# Mutants of a Minibinder Against an Activator of Hsp90 ATPase 1 Family Protein

The target is an Activator of hsp90 ATPase 1 family protein from Alphaproteobacteria, possibly one domain of it.

Target: MNEYATTPAPGTVRLERLLPGPIDRVWAFLTDPEKRKRWFAGGDMATSGAFTLQFQHSNLTDEPGPERFRTAIEGFPSPCRMVRWEPPHVLAFDWLNAPHTPGADEPPAQLVTWELFERGDKVLFVITHTRLPTRAEMIDVSGGWHAHTDILEALLSGAKPRPFWANIERLEKHYGEAYPQNAAG

Starting binder, the first template: EPPLTLEEEIVRVVARFRSRRGPPSPEDVERKVREAGGRYGRFYRRHRRQLREFLRRNPDFRFI

Backbone model:
């Protein structure tokens, strides 16, 4: 079951996924690099301050993937900064363009917040991604979070995930049709 | 905090300057880094070859 991301404010993407519990198992898939790399990215998270996500999309799928994503398939590091750490419910980090450089002509870092809420024997996972500067980036991020969390849901359910790159293509079309031209503000 | 590796710096720089409108433009990314001045100009003078190679490998670099 998929739920599509929404744009509750300019430059903001929100995605909600209902996942198998218990909450500590889901939290381990967010914070343990060996579990997290199976659906998203590896790398040890700091509980505060700087850390690096280790993307390698060949971990996610057996598909060869399109040439335009060769760097993601082969792997690349992405510097981040943990700004909230409240286990087992909340973590938030600045991503990309991190860290904030006050007074500079740089855009502020994008903030990613991962929240978990117990819902009986299930867990509601909420991703909020803010300060996205363009509609094109909002489309990319929405498809990305959606495709990555499809894999997370499948792993937690013991199911085979849908192929990542085929899913990315589908989702780019969906969000490209859904989002207004002024989605970023 | 530990210093970024060169690869981490390249990823951050490309993410900062990549084209967000129209077709991908690695040449525009390189030009923007060269012309930005300050720390980005120093980065370009020291690492322009590695930046060009990264952009050649992934002209439409996107976080997916």

No laboratory affinity measurements support the binding outcomes below; they, like the structures, are computed predictions.

## R12W + N58Y

Two replacements are made in the starting binder. R12, on the binder's first helix, packs against target N97 and P99. N58, in the binder's C-terminal loop, packs against target T71. Is the R12W + N58Y mutant predicted to be less effective than the template at binding the target?

Result: No, it is predicted to be far more effective, and it becomes the new template. W12 now covers target L96, A98, P99 and H100 and hydrogen-bonds to the backbone of L96. Y58 packs on R70, T71 and E74 and hydrogen-bonds to E74. A likely reason is that broad aromatic side chains cover these surfaces better than the originals, but the two replacements arrive together, so their shares cannot be separated.

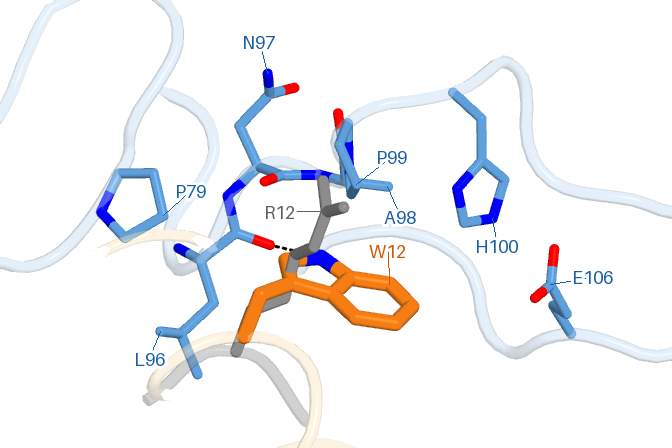
Close-up of R12W, with the old side chain in gray, the new one in orange and target residues P79, L96, N97, A98, P99, H100 and E106 in blue. Throughout, dashed lines are the polar contacts of just the one model drawn; only those that persist from model to model count as bonds in the text.

## W12Y

The same helix position changes again, alone this time. In the template, W12 lies over target L96, A98, P99 and H100 and hydrogen-bonds to the L96 backbone. Is the W12Y mutant a predicted improvement over the template?

Result: Yes, a plain predicted improvement, and Y12 is carried forward. Tyrosine gives up the bond to the L96 backbone but hydrogen-bonds to target E106, while still packing on L96, N97, A98 and P99. The gain probably comes from pairing an aromatic ring, which suits the nonpolar part of this surface, with a hydroxyl that can satisfy a charged neighbor.

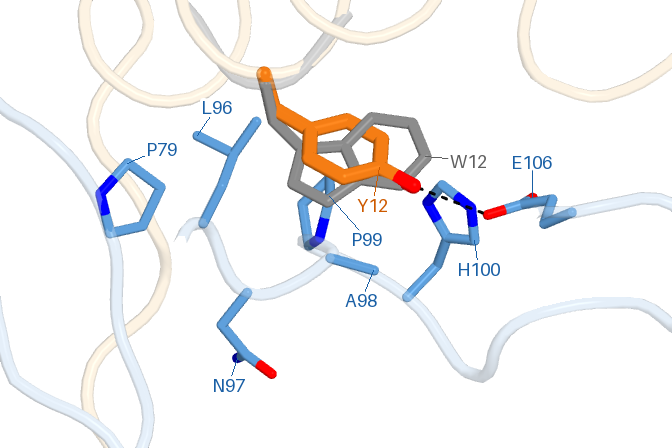
Close-up of W12Y, with target residues P79, L96, N97, A98, P99, H100 and E106.

## F61H

F61 sits in the binder's C-terminal loop, its ring against target T71 and F76. The replacement is histidine, which is also aromatic but smaller and more polar. Should F61H be avoided, according to the predictions?

Result: Yes, predicted binding drops, and F61 stays. H61 keeps only a marginal contact with T71 and loses F76 altogether. Binder R16 gains a salt bridge with target E106, yet this does not make up the difference. The likely reason is that a polar ring is a poorer partner for F76 than a phenylalanine.

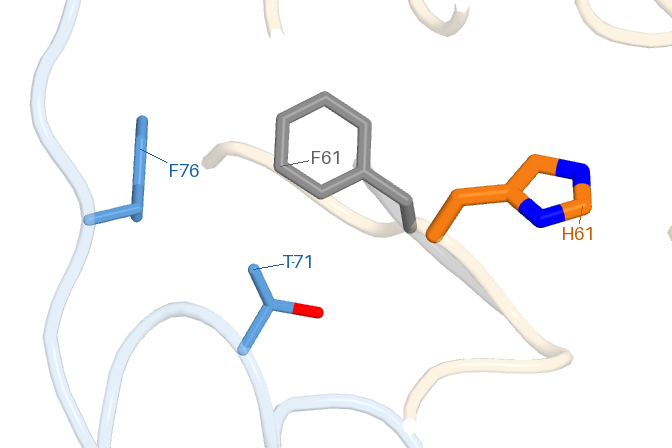
Close-up of F61H, with target residues T71 and F76.

## Y12M + R39Y

Y12 packs on target L96, N97, A98 and P99 and hydrogen-bonds to E106. R39, on the binder's third helix, packs on target H100. Methionine replaces the first and tyrosine the second. Is this mutant predicted to bind the target less or more avidly than the template?

Result: Less avidly, so both replacements are dropped. M12 still packs on N97, A98 and P99, and reaches P79, but its hydrogen bond to E106 is gone. Y39 packs on P99 instead of H100. Methionine is nonpolar and cannot replace that hydrogen bond, which may explain part of the loss; how much belongs to R39Y is unknown.

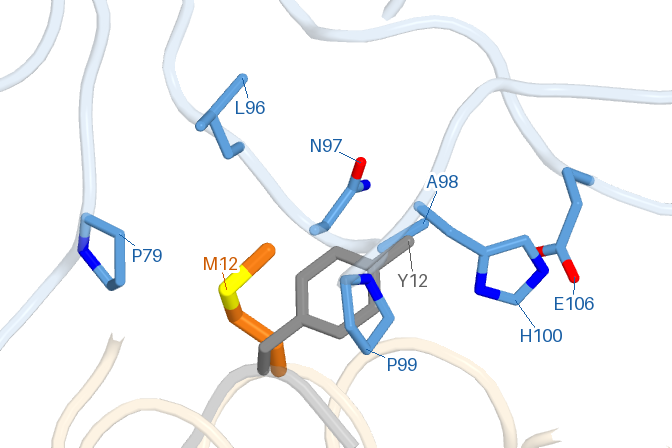
Close-up of Y12M, with target residues P79, L96, N97, A98, P99, H100 and E106.

## F63R

F63, near the end of the C-terminal loop, packs on target F76, W95 and L96. Arginine replaces it, bringing a long, positively charged side chain. Is the F63R mutant predicted to be less effective at binding the target?

Result: Yes, less effective, and F63 remains in the template. The new contacts look attractive on paper: R63 forms a salt bridge with target E137 and a hydrogen bond to Q110, and still packs on W95 and L96. Contact with F76 is lost, however. Placing a charge among nonpolar side chains probably costs more than the new polar contacts return.

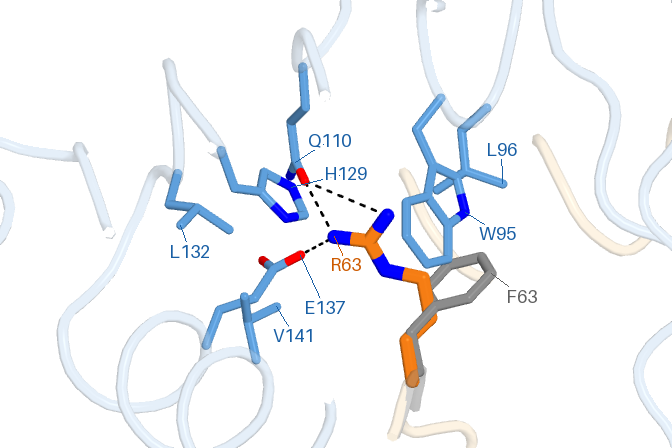
Close-up of F63R, with target residues W95, L96, Q110, H129, L132, E137 and V141.

## R18H + I64V

R18, in the loop after the first helix, forms a salt bridge with target E137. I64, the binder's last residue, packs on target F69, D140, W165 and I168, and its backbone hydrogen-bonds to H57 and H148. Histidine and valine take their places. Is this mutant a predicted improvement over the template?

Result: Yes, a plain predicted improvement, and both replacements are carried forward. H18 has no steady contact with the target. V64 keeps every contact of I64, backbone hydrogen bonds included, and adds F164. Elsewhere, binder R16 gains a salt bridge with target E106, and R20 now packs on A136 and E137. Valine evidently preserves the nonpolar packing, but the contacts do not show which replacement brings the gain.

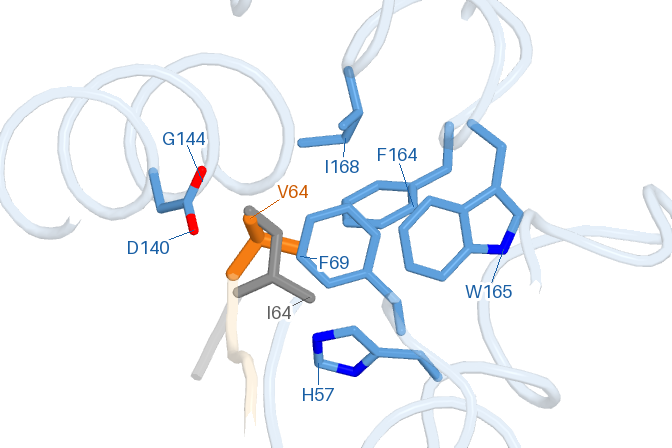
Close-up of I64V, with target residues H57, F69, D140, G144, F164, W165 and I168.

## A15L

A15, on the first helix, is a small residue resting against target L96. Leucine is just as nonpolar, but bulkier. Should A15L be avoided, according to the predictions?

Result: Yes, predicted binding drops sharply, and A15 stays. L15 touches the same L96 and nothing more, while binder R21 loses its hydrogen bond to the P133 backbone and its packing on T134. The extra bulk may push the neighboring parts of the binder out of place.

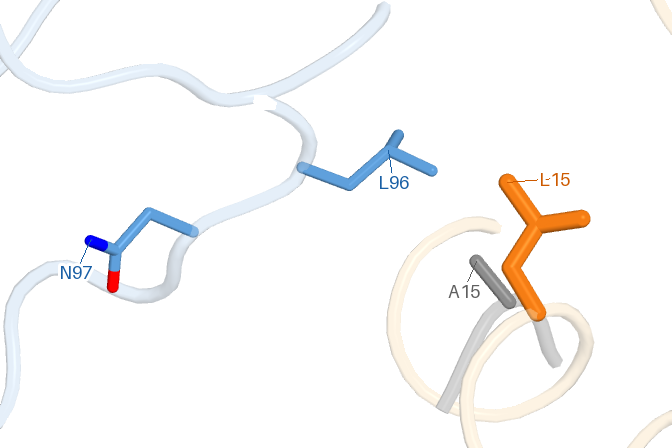
Close-up of A15L, with target residues L96 and N97.

## P3E + V11L

P3, in the N-terminal loop, has no steady contact with the target. V11, on the first helix, packs on target F76 and P77. Glutamate and leucine replace them. Is this mutant predicted to bind the target less or more avidly than the template?

Result: Far less avidly, so the template is unchanged. E3 makes no steady contact either, and L11 keeps F76 but loses P77. Binder E1 also loses its salt bridge with target R81. Leucine's greater size may fit less well here, but the contacts do not fully explain so large a drop, and either replacement could be responsible.

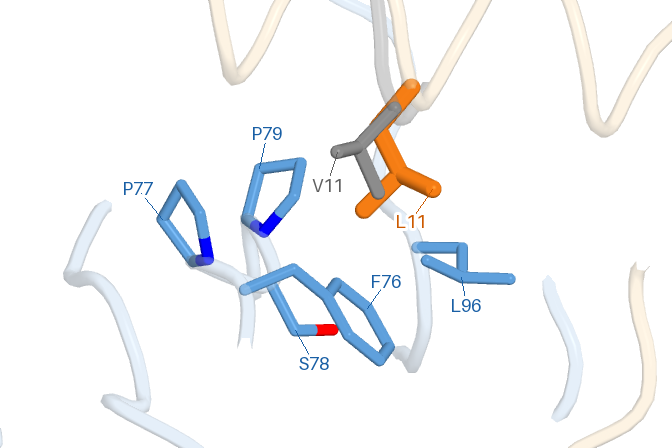
Close-up of V11L, with target residues F76, P77, S78, P79 and L96.

## L4F + R20S

L4, in the N-terminal loop, packs on target H100. R20, in the loop after the first helix, packs on target T134, A136 and E137 and forms a salt bridge with D140. Phenylalanine and serine replace them. Is this mutant predicted to be less effective at binding the target?

Result: Yes, far less effective, and neither replacement is kept. F4 actually gains neighbors, packing on A50, P79, A98 and P99. S20 has no steady contact. Serine is short and uncharged, so it cannot replace arginine's salt bridge; that loss probably matters, although L4F is not cleared of blame.

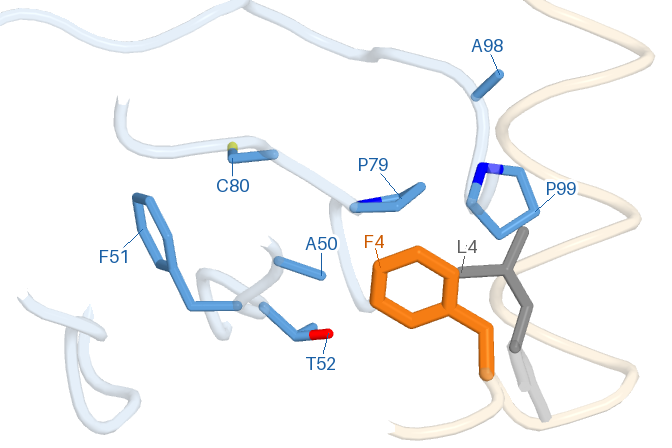
Close-up of L4F, with target residues A50, F51, T52, P79, C80, A98 and P99.

## F63M

Position 63 returns, now with a nonpolar, flexible replacement. In the present template, F63 packs on target F55, F76 and W95. Is the F63M mutant a predicted improvement over the template?

Result: No, it is predicted to be on par, and the template keeps F63. M63 packs on the same three residues. Beside the poorer showing of F63R, this suggests that the pocket needs a nonpolar side chain more than it needs an aromatic one.

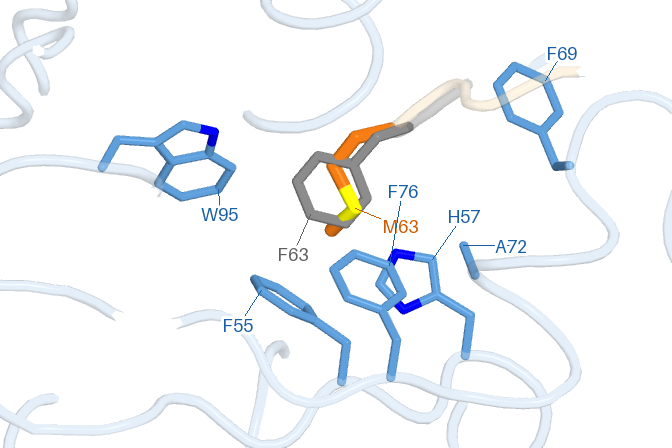
Close-up of F63M, with target residues F55, H57, F69, A72, F76 and W95.

## E1T + R39E

E1, at the start of the binder, forms a salt bridge with target R81. R39, on the third helix, forms one with target E106. Threonine removes the first charge; glutamate reverses the second. Should this pair be avoided, according to the predictions?

Result: Yes, predicted binding drops, and the template stands. T1 only grazes A50, and E39 packs on H100. Binder R16 also loses its salt bridge with E106. The likely reason is electrostatic: one attraction disappears, and another becomes a pairing of like charges.

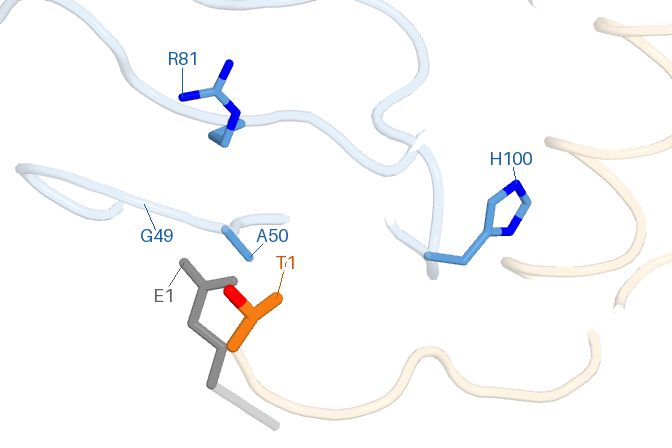
Close-up of E1T, with target residues G49, A50, R81 and H100.

## R20I + F61I

R20 packs on target T134, A136 and E137 and forms a salt bridge with D140. F61 packs on target T71 and F76. Isoleucine replaces both. Is this mutant predicted to bind the target less or more avidly than the template?

Result: Far less avidly, and both original residues stay. I20 packs only on P107, and I61 keeps F76 but loses T71. Isoleucine has no charge to offer D140, a probable contributor, though the share of each replacement remains open.

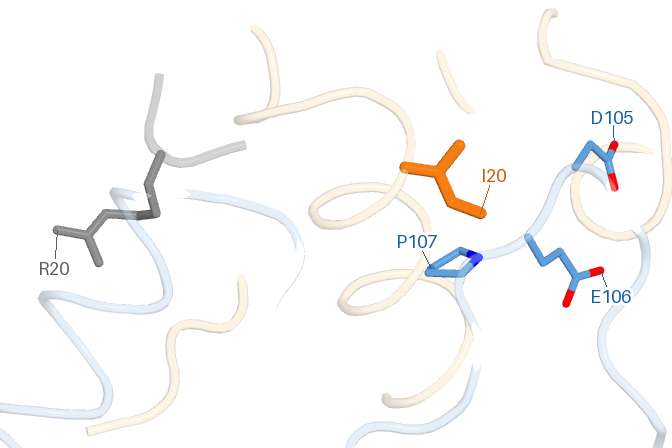
Close-up of R20I, with the old binder laid onto the new pose and target residues D105, E106 and P107.

## E1L + D60N

E1 again begins with its salt bridge to target R81. D60, in the C-terminal loop, makes only slight contact with target R68 and T71. Leucine and asparagine replace them. Is this mutant predicted to be less effective at binding the target?

Result: Yes, far less effective, so the template does not change. L1 makes only glancing contact with A50, R81 and P99, while N60 touches the same residues as before. Both replacements remove a negative charge near a target arginine, which plausibly weakens the attraction, but the two effects cannot be divided.

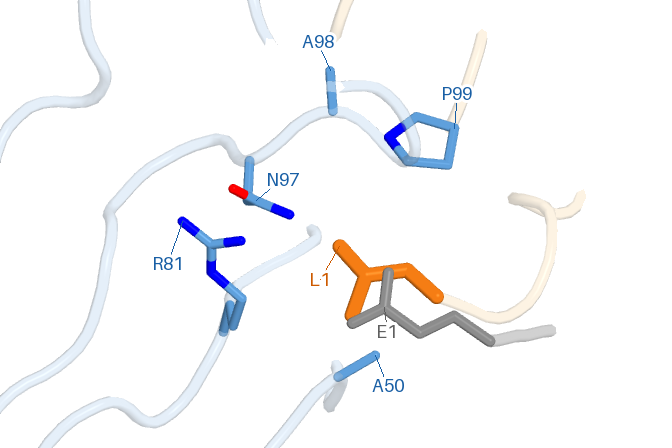
Close-up of E1L, with the old binder laid onto the new pose and target residues A50, R81, N97, A98 and P99.

## A15Y + R62Y

A15 rests on target L96. R62, in the C-terminal loop, packs on target R68 and F69 and forms salt bridges with D140 and E172. Tyrosine replaces both. Is this mutant a predicted improvement over the template?

Result: No, it is a predicted step backward, and neither tyrosine is kept. Y15 retains L96 and gains hydrogen bonds to Q110 and E137. Y62 still packs on R68 and F69, but both salt bridges vanish. Losing a positive charge beside two acidic residues is a likely cost, with the bulk at position 15 a possible second one.

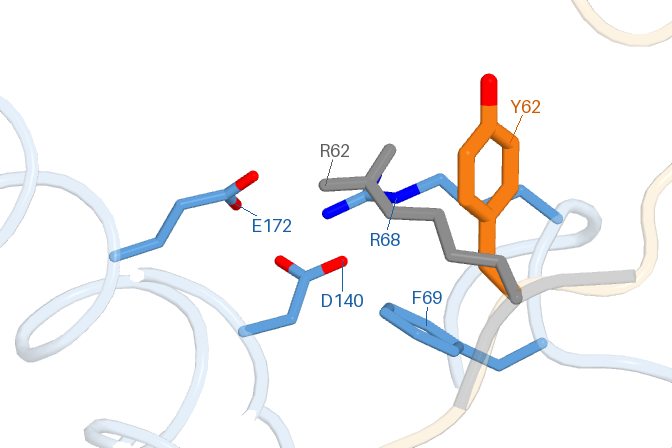
Close-up of R62Y, with target residues R68, F69, D140 and E172.

## R20Q + Y40F

R20 has its salt bridge with target D140 and its packing on T134, A136 and E137. Y40, on the third helix, packs on target E106 and hydrogen-bonds to it. Glutamine and phenylalanine replace them. Should this pair be avoided, according to the predictions?

Result: Yes, predicted binding drops sharply, and the template is retained. Q20 barely reaches T134, and F40 still packs on E106 but cannot hydrogen-bond to it. Both replacements remove a polar or charged partner from an acidic target residue, which probably hurts, in proportions unknown.

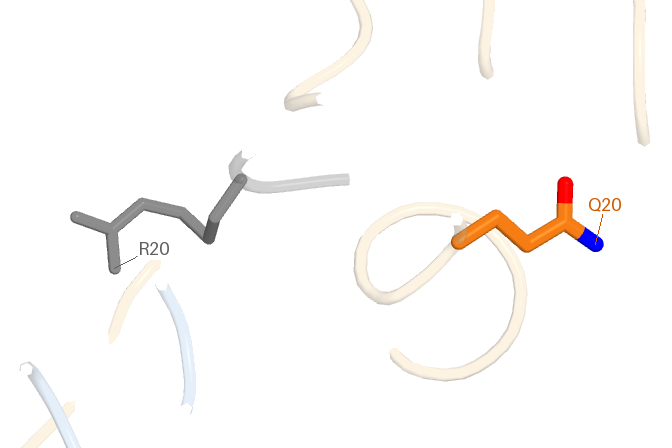
Close-up of R20Q, with the old binder laid onto the new pose; no target residue is close enough to be drawn.

## The Best Design

The best design is the R18H + I64V mutant, which also carries Y12 and Y58. It is predicted to bind far better than the starting binder.

Final binder: EPPLTLEEEIVYVVARFHSRRGPPSPEDVERKVREAGGRYGRFYRRHRRQLREFLRRYPDFRFV

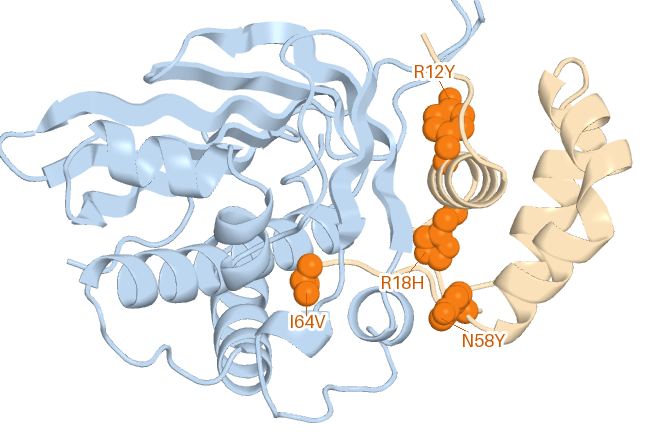
The whole final complex, with the target in pale blue, the binder in pale orange and the side chains that differ from the start as orange spheres.

## What This Target Wants From a Binder

The predictions favor a binder that is nonpolar at the center of its contacts and charged around them. Position 12 favors an aromatic ring that also carries a polar group: tyrosine outranks tryptophan over target L96 to P99, with E106 close by. Position 61 favors phenylalanine against T71 and F76; histidine does worse alone, and isoleucine appears only in a poor pair. Position 63 accepts phenylalanine or methionine but not arginine. Position 64 tolerates valine beside F69, F164, W165 and I168.

Small size seems to matter at position 15, where leucine alone is costly and tyrosine belongs to a losing pair. Valine at 11 is the safer choice, on evidence from one pair only.

Charge should oppose charge. The target's acidic E106, D140 and E172 sit opposite binder arginines at 16, 20, 39 and 62, and its R81 opposite E1. Every mutant that replaces R20, R39, R62 or E1 is predicted to be worse, but always with a second replacement present, so these lessons are likely rather than proven. Tyrosine at 58, beside T71 and E74, arrives with a large gain that it shares with position 12.

What to avoid, then, is a charge buried among the target's aromatic residues, extra bulk where the helix runs close to L96, and the loss of a charged partner at the rim.